The target is the KorB subunit of 2-oxoglutarate synthase: MSPDEIATYARNQWCPGCGNFGIFSAMKSVLMELTKEGIPLEDIVIVTGIGQHAKMADYLNVNSFYSIHGRTFPVATAIKLANPELTVLCFAGDGDAYAEGLDHLIFSAKRNIDITAIIHDNRVYGLTTGQYTPTSPLGFKGKSTPNGLKEYPLNPLEVMLASGASFIARGYPSKTEHFKGLVKDAIMHKGFSFVDVLQVCITYNNLYSLYNERVYQVEDNDPRSFDEALKIIRSWDYSDNADARIPIGKFYDRDLPRFDQSFPGYELHDLDRDSKIKEVLEKLT

The starting design is a 67-residue minibinder: DKEELREIALRLLKELIESGIIDIRPIGKNPDDPSDSKYYKIIMNDDDVSDELIAAIAIAAVVVLNL

Co-folded model of the target and the binder:
């Protein structure tokens, strides 16, 4: 399996310097490692929301679902329940996952469904020309907040911990090898994996200088400890506290009962999918 | 019965494509040659889709795509 087999020929439409390039590069590398370890690309399904992050489905050469706003996690859950042998990867923006899709995100965590949630958290709505999102800091100046946002940010990792998510992490794609390892751990985790990714939107919310100065890799934690996870998660709450460092890494990793284990799977691999897919497309196009 | 399930799934997806609720497009190494595509992108176009229909679409796609 070569990297060229994982990427499509689709022309990449992200702005130069967009943090999505780092996520895409890491995902290509991780998917290559997974195929070498016995997870073929045919068993990988990507589910996306709406936004620039959704172009991951255009650029990665695997089966995918481009869902409607706020529905990424219900689609992913249905796919996983239909065939529990699939590796289901969700890519969602913070404006989707932490707003319209928040109830579904919480329920996915509660259920511990074996899907991986990779949140492209750029802390701004790019498609709506730079509006604030749930993780935008107090004082954020955007189109609807020219004098500064009057709300404190949501701490999505604290929400996930309280909801019972069995894997909670924060990544920064500029820390390339750390981020690749983190994403691989999230995918291999047997349960709901939540990864908030500090994805810089250079056009509307350029946080490269802030993150490069303040991020640090957490190395001495016990990821099985709820209390240690809570302490690390609360040490930076998405505010612009000038004294706060920004922890990245795996904060919580527990082996908990999974919702997908409560359903008998169907053996769907017997179907001649290539013939059927071709037949459907030829009749409809 | 797997054959019956597959026929129901195919009929459902065809009906949803014809009504514009979903779209299915090939994804691959050559966007100008659909025959070079091994994988597919399923696009959900309608915001008023119930959770039940969302689940049915996902299940039907798994069945038809032989996932």
């Amino acid at each position: 399996m070569s990297p060229d087999e994982i990427a499509t020929y689709a022309r990449n439409q992200w702005c130069p310097g967009c943090g999505n390039f780092g996520i895409f590069s890491a995902m290509k590398s991780v998917l290559m490692e997974l195929t070498k370890e016995g997870i073929p690309l045919e068993d990988i399904v990507i589910v996306t929301g709406i936004g620039q992050h959704a172009k991951m489905a255009d650029y990665l050469n695997v089966n995918s679902f481009y869902s409607i706003h706020g529905r990424t996690f219900p689609v992913a859950t249905a796919i996983k329940l239909a065939n529990p042998e699939l590796t289901v990867l969700c890519f969602a923006g913070d404006g989707d996952a932490y707003a319209e899709g928040l109830d579904h995100l919480i329920f996915s965590a509660k259920r511990n469904i074996d899907i991986t949630a990779i949140i492209h958290d750029n802390r701004v709505y790019g498609l709506t020309t730079g509006q604030y999102t749930p993780t935008s800091p107090l004082g954020f100046k955007g189109k609807s907040t020219p004098n500064g946002l009057k709300e404190y940010p949501l701490n999505p990792l604290e929400v996930m911990l309280a909801s019972g998510a069995s894997f909670i992490a924060r990544g920064y794609p500029s820390k390339t090898e750390h981020f690749k390892g983190l994403v691989k751990d999230a995918i291999m985790h047997k349960g709901f994996s939540f990864v908030d990714v500090l994805q810089v939107c250079i056009t509307y919310n350029n946080l490269y200088s802030l993150y490069n100065e303040r991020v640090y890799q957490v190395e001495d934690n016990d990821p099985r400890s709820f209390d240690e996870a809570l302490k690390i998660i609360r040490s930076w709450d998405y505010s612009d506290n000038a004294d706060a460092r920004i922890p990245i890494g795996k904060f919580y990793d527990r082996d908990l009962p999974r919702f997908d284990q409560s359903f008998p799977g169907y053996e769907l691999h017997d179907l001649d999918r290539d013939s059927k897919i071709k037949e459907v497309l030829e009749k409809l196009t | 019965d797997k054959e019956e399930l597959r026929e129901i799934a195919l009929r459902l997806l065809k009906e949803l494509i014809e009504s514009g609720i979903i779209d299915i497009r090939p994804i691959g190494k050559n966007p100008d040659d659909p025959s070079d595509s091994k994988y597919y992108k399923i696009i959900m176009n309608d915001d008023d889709v119930s959770d039940e229909l969302i689940a049915a679409i996902a299940i039907a796609a798994v069945v038809v795509l032989n996932l």

The site centers on a target strand running through Ser64, Phe65 and Tyr66, which pairs with the binder's second strand through backbone hydrogen bonds. Nearby, the binder's second helix lies against target Arg71, Val75, Ile79 and Ala82, and a binder loop reaches target Thr8 and Tyr9. All structures and effects on binding here are computed, and none has been tested experimentally. Each candidate makes one mutation in the baseline, meaning the best binder design so far.

Which word fits the predicted binding of the Ala55Met candidate, stronger or weaker? Stronger. Ala55, in the binder's second helix, only grazes target Ala78, whereas methionine settles against both Pro74 and Ala78. Its longer, flexible side chain probably covers a nonpolar patch that alanine can hardly reach. Met55 joins the baseline.

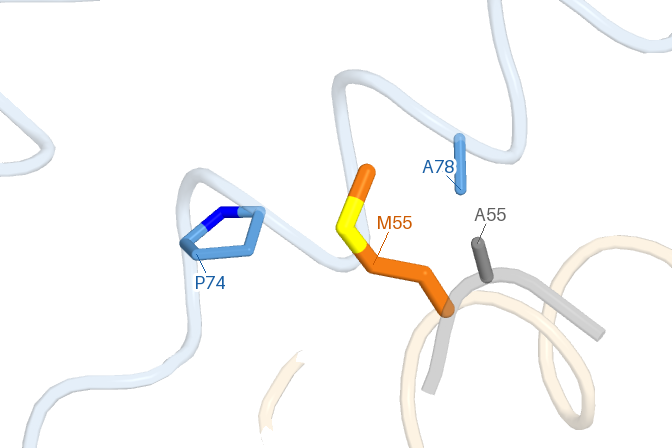
Ala55Met beside target Pro74 and Ala78, with the old side chain in gray, the new one in orange and target residues in blue. The close-ups each come from a single predicted structure, whose polar contacts are dashed; the description keeps to bonds found in a majority of the models.

Is the target expected to be bound less tightly after Ile27Leu? No, about equally tightly. Ile27, in a binder loop, rests against target Thr8 and Asp58, while leucine only skims these and their neighbors. The snugger fit of isoleucine seems to add little, and the baseline stays as it is.

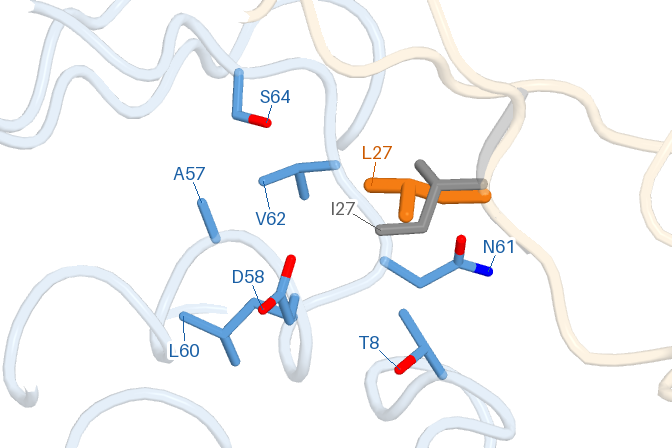
Ile27Leu among target residues including Thr8, Asp58 and Asn61.

Suppose someone claims that the Gly28Ser candidate is a better predicted binder than the baseline. Should you agree? No, it is about equal. Serine gives up this loop position's backbone hydrogen bond with target Tyr9, and some packing elsewhere goes too. Binder Asn30 now leans on Tyr9, which may compensate. Gly28 is kept.

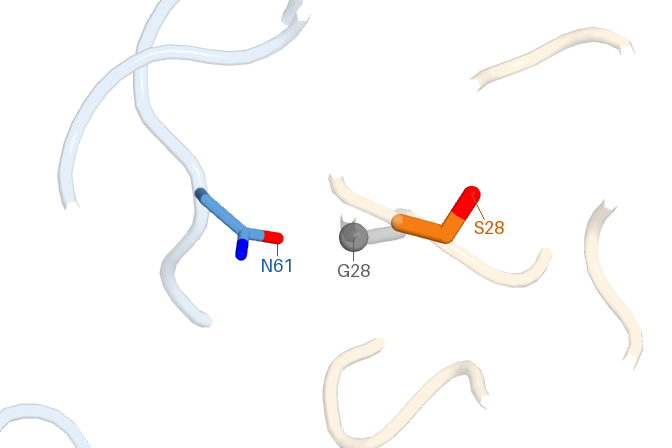
Gly28Ser with target Asn61.

Is Leu5Tyr tolerated without loss of predicted affinity? No, affinity drops in the model. Leu5, in the binder's first helix, sits against target Tyr266, but tyrosine finds no lasting contact with the target. Its rigid ring and polar hydroxyl may fit poorly where a smaller aliphatic side chain lies comfortably. The baseline retains leucine.

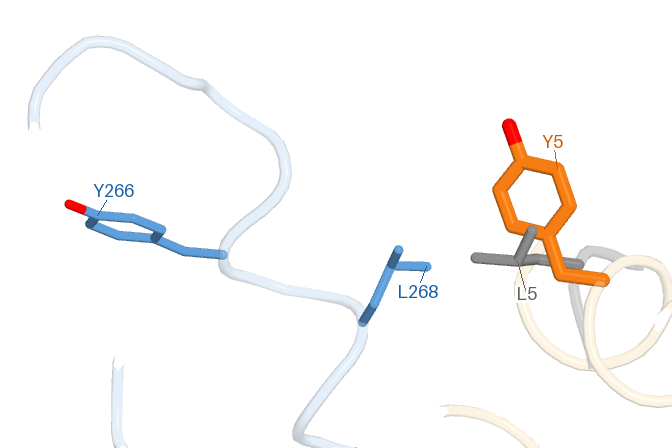
Leu5Tyr with target Tyr266 and Leu268.

Is modelled binding gained or reduced with Asn66Arg? Neither; it is about unchanged. Near the binder's C terminus, Asn66 hydrogen-bonds to the backbone of target Leu268 and touches both that residue and Arg273. Arginine instead forms a salt bridge with target Asp43. One polar attachment apparently replaces another of similar worth, so Asn66 stays.

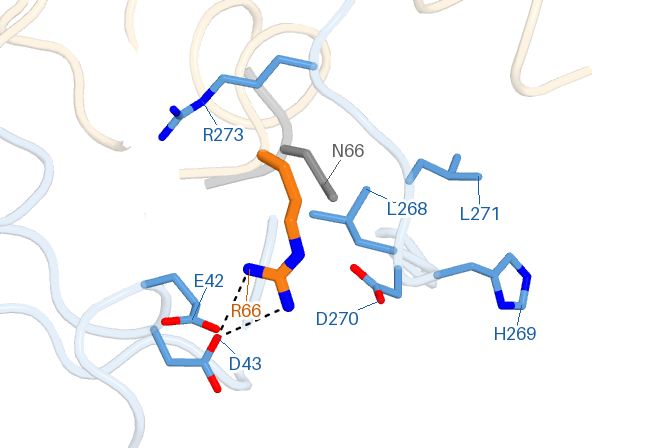
Asn66Arg among target residues including Asp43, Leu268 and Arg273.

Stronger or weaker: how would you describe the computed binding of the Arg6Trp candidate? Stronger. Arg6, in the binder's first helix, holds its positive charge close to the positive Lys276 of the target. Tryptophan lies against target His269 and Lys283, and binder Asn66 gains a hydrogen bond to the His269 backbone. Relief of charge repulsion and the broad packing surface of the indole ring may both contribute. Trp6 is carried forward alongside Met55.

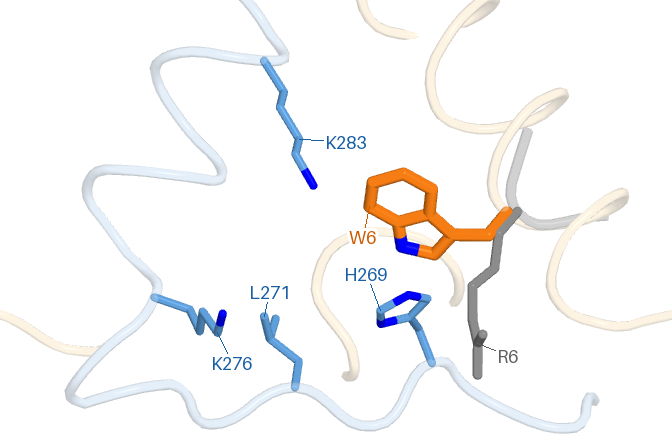
Arg6Trp with target His269, Leu271, Lys276 and Lys283.

Will the target be held less tightly in the model after Lys29Ala? No, about as tightly as before. In the baseline, this binder loop lysine merely brushes the target, mostly near the N terminus, and alanine keeps a faint touch on target Tyr9. The long charged side chain appears dispensable, but removing it brings no advantage and the mutation is not adopted.

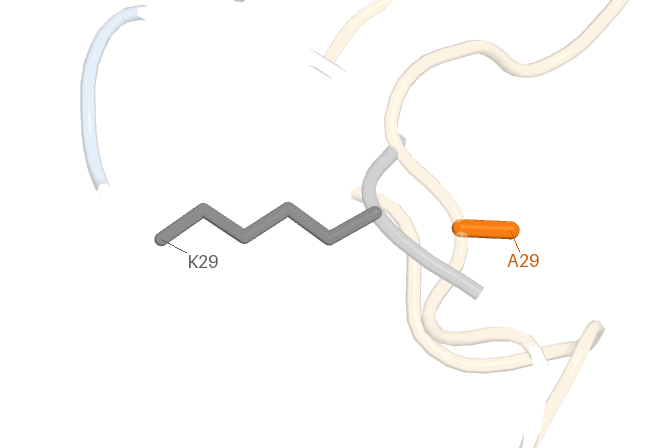
Lys29Ala, with the old binder laid onto the new pose and no target residue near enough to draw.

Would you agree or disagree that the Ile42Leu candidate is predicted to bind better than the baseline? Disagree; it comes out worse. In the binder's second strand, either residue makes backbone hydrogen bonds with target Ser64 and Tyr66 and presses against Phe65, so the local contacts do not explain the loss. Isoleucine's branching next to the backbone generally suits strands, which may matter here. Farther away, binder Trp6 also leaves target His269 and Lys283. Ile42 remains.

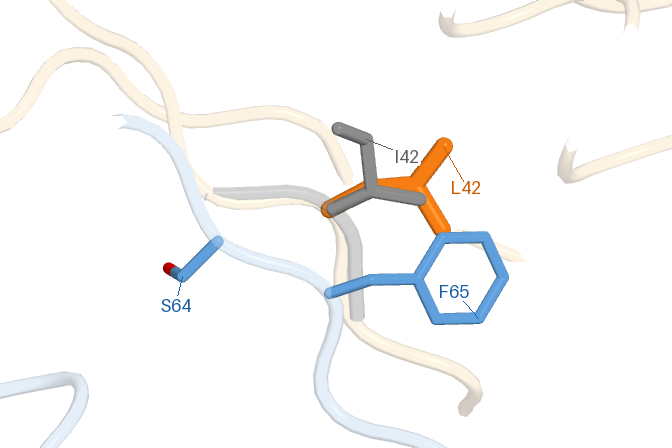
Ile42Leu with target Ser64 and Phe65.

Can the binder take Asp51Ser without losing computed affinity? No, affinity is predicted to fall. Asp51, in the binder's second helix, forms a salt bridge with target Arg71 and a hydrogen bond to His104. Serine still hydrogen-bonds to Arg71, but it has no charge and loses the link to His104. This suggests that the carboxylate supplies something a small polar group cannot, and the baseline keeps it.

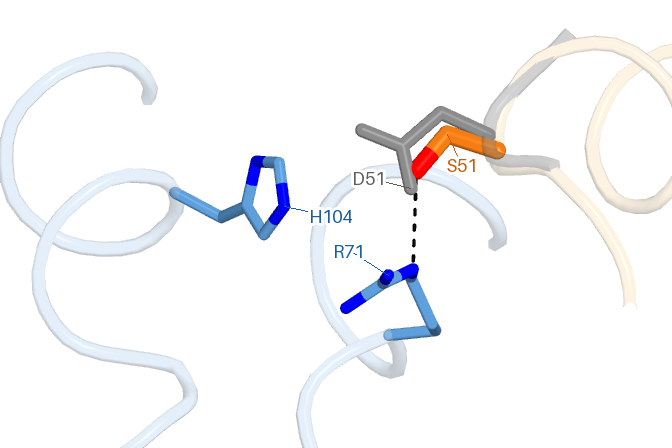
Asp51Ser with target Arg71 and His104.

Does Ile17Ala increase or reduce predicted binding? It reduces it. Both side chains reach from the binder's first helix to target Leu284, but alanine offers much less hydrophobic surface. Binder Leu10 also loses contact with target Lys283 and Leu284, so the smaller residue may loosen the packing between these helices. Isoleucine stays.

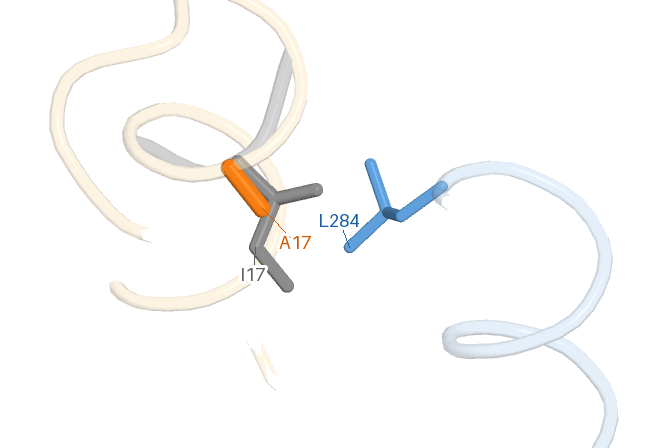
Ile17Ala with target Leu284.

Which is the word for the Val49Asp candidate's modelled binding, stronger or weaker? Weaker, by a wide margin. This binder loop position keeps its backbone hydrogen bond to target Arg71, so its direct contact does not account for the drop. An acid near an arginine can look attractive, but one possibility is that aspartate sheds water here without gaining a salt bridge in return. Binder Trp6 and Leu10 also lose their hold on target Lys283. Val49 is retained.

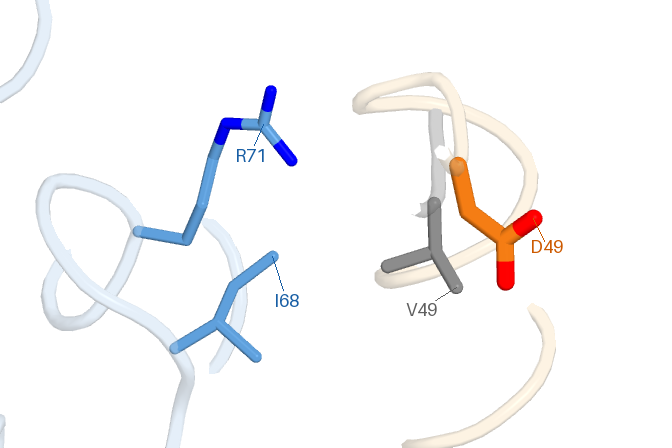
Val49Asp with target Ile68 and Arg71.

Should we expect the target to be bound less tightly after Tyr39Ile? Yes, the prediction is for looser binding. Just before the binder's second strand, Tyr39 spreads across target Leu41, Glu42, Asn61, Val62 and Asn63. Isoleucine reaches only Val62 and Asn63. The longer aromatic side chain probably serves to bridge these target loops, and it remains in the baseline.

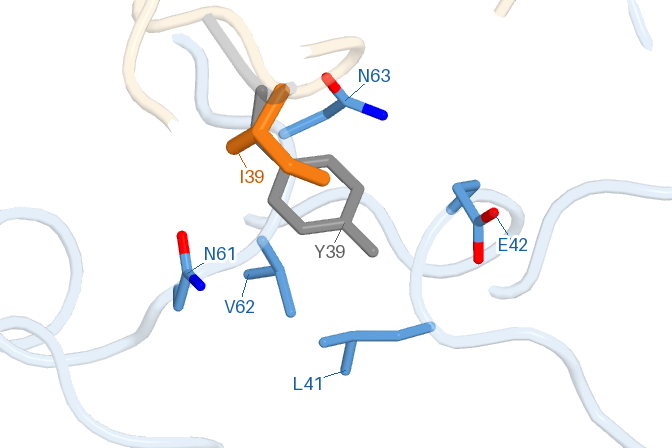
Tyr39Ile with target Leu41, Glu42, Asn61, Val62 and Asn63.

Take the claim that the Ala58Glu candidate beats the baseline in predicted binding. Do you agree or disagree? Disagree; it fares far worse. Ala58, in the binder's second helix, nestles against target Val75. Glutamate contacts target Ala78 instead, and the binder shifts its position on the target. A larger, charged side chain is likely hard to accommodate on this close-fitting nonpolar surface. The mutation is dropped.

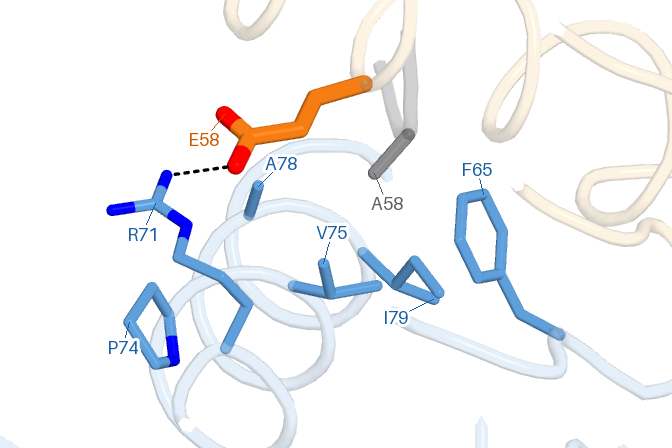
Ala58Glu among target residues including Phe65, Val75, Ala78 and Ile79.

Is Val64Ile tolerated with its predicted affinity intact? No, the computed loss is large. Val64, in the binder's second helix, lightly touches target Leu271 and Val280, while isoleucine has no consistent target contact. Such faint contacts hardly explain so large an effect. Binder Trp6 and Leu10 also lose packing against the target's C-terminal helix, so the extra carbon may disturb how the binder's own helices fit together. Val64 stays.

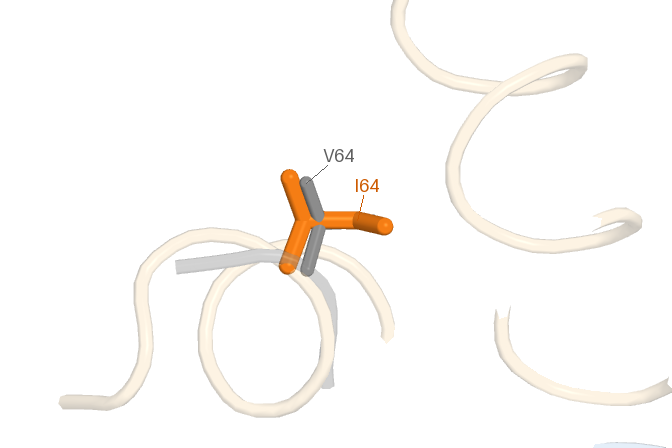
Val64Ile, with the old binder superposed on the new pose and no target residue close enough to show.

The best design overall carries Ala55Met and Arg6Trp. Its interface is modelled with confidence, and it is predicted to bind far better than the starting design.

Its sequence is: DKEELWEIALRLLKELIESGIIDIRPIGKNPDDPSDSKYYKIIMNDDDVSDELIMAIAIAAVVVLNL

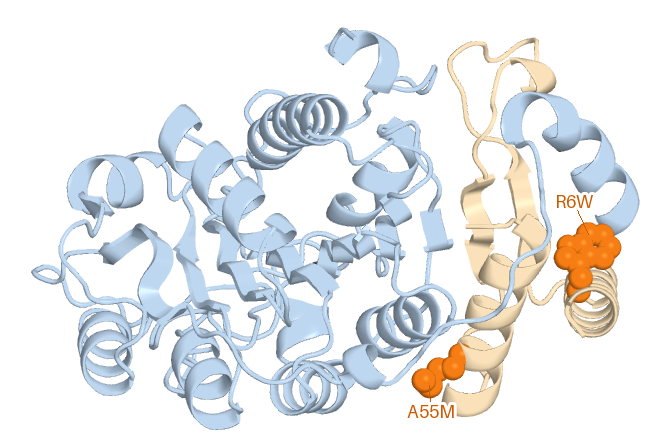
The final complex, with the target in pale blue, the binder in pale orange and binder Trp6 and Met55 as orange spheres.

For this target, the predictions favor a binder strand paired with target Ser64 through Tyr66, supported by helices that cover the nearby nonpolar surfaces. Along and just before that strand, they prefer isoleucine to leucine at binder position 42, and tyrosine to isoleucine at 39.

In the binder's second helix, they favor a long hydrophobic side chain at 55 to reach target Pro74 and Ala78, a small nonpolar one at 58 against target Val75, and a carboxylate at 51 for target Arg71 and His104. In the first helix, they favor Leu5 against target Tyr266, Trp6 against target His269 and Lys283, and the bulk of Ile17 against target Leu284.

Binder positions 27, 28, 29 and 66 accept the replacements tried with little predicted change. The models argue against placing a positive charge beside target Lys276, and most strongly against acidic side chains at binder positions 49 and 58 or enlarging binder Val64 to isoleucine.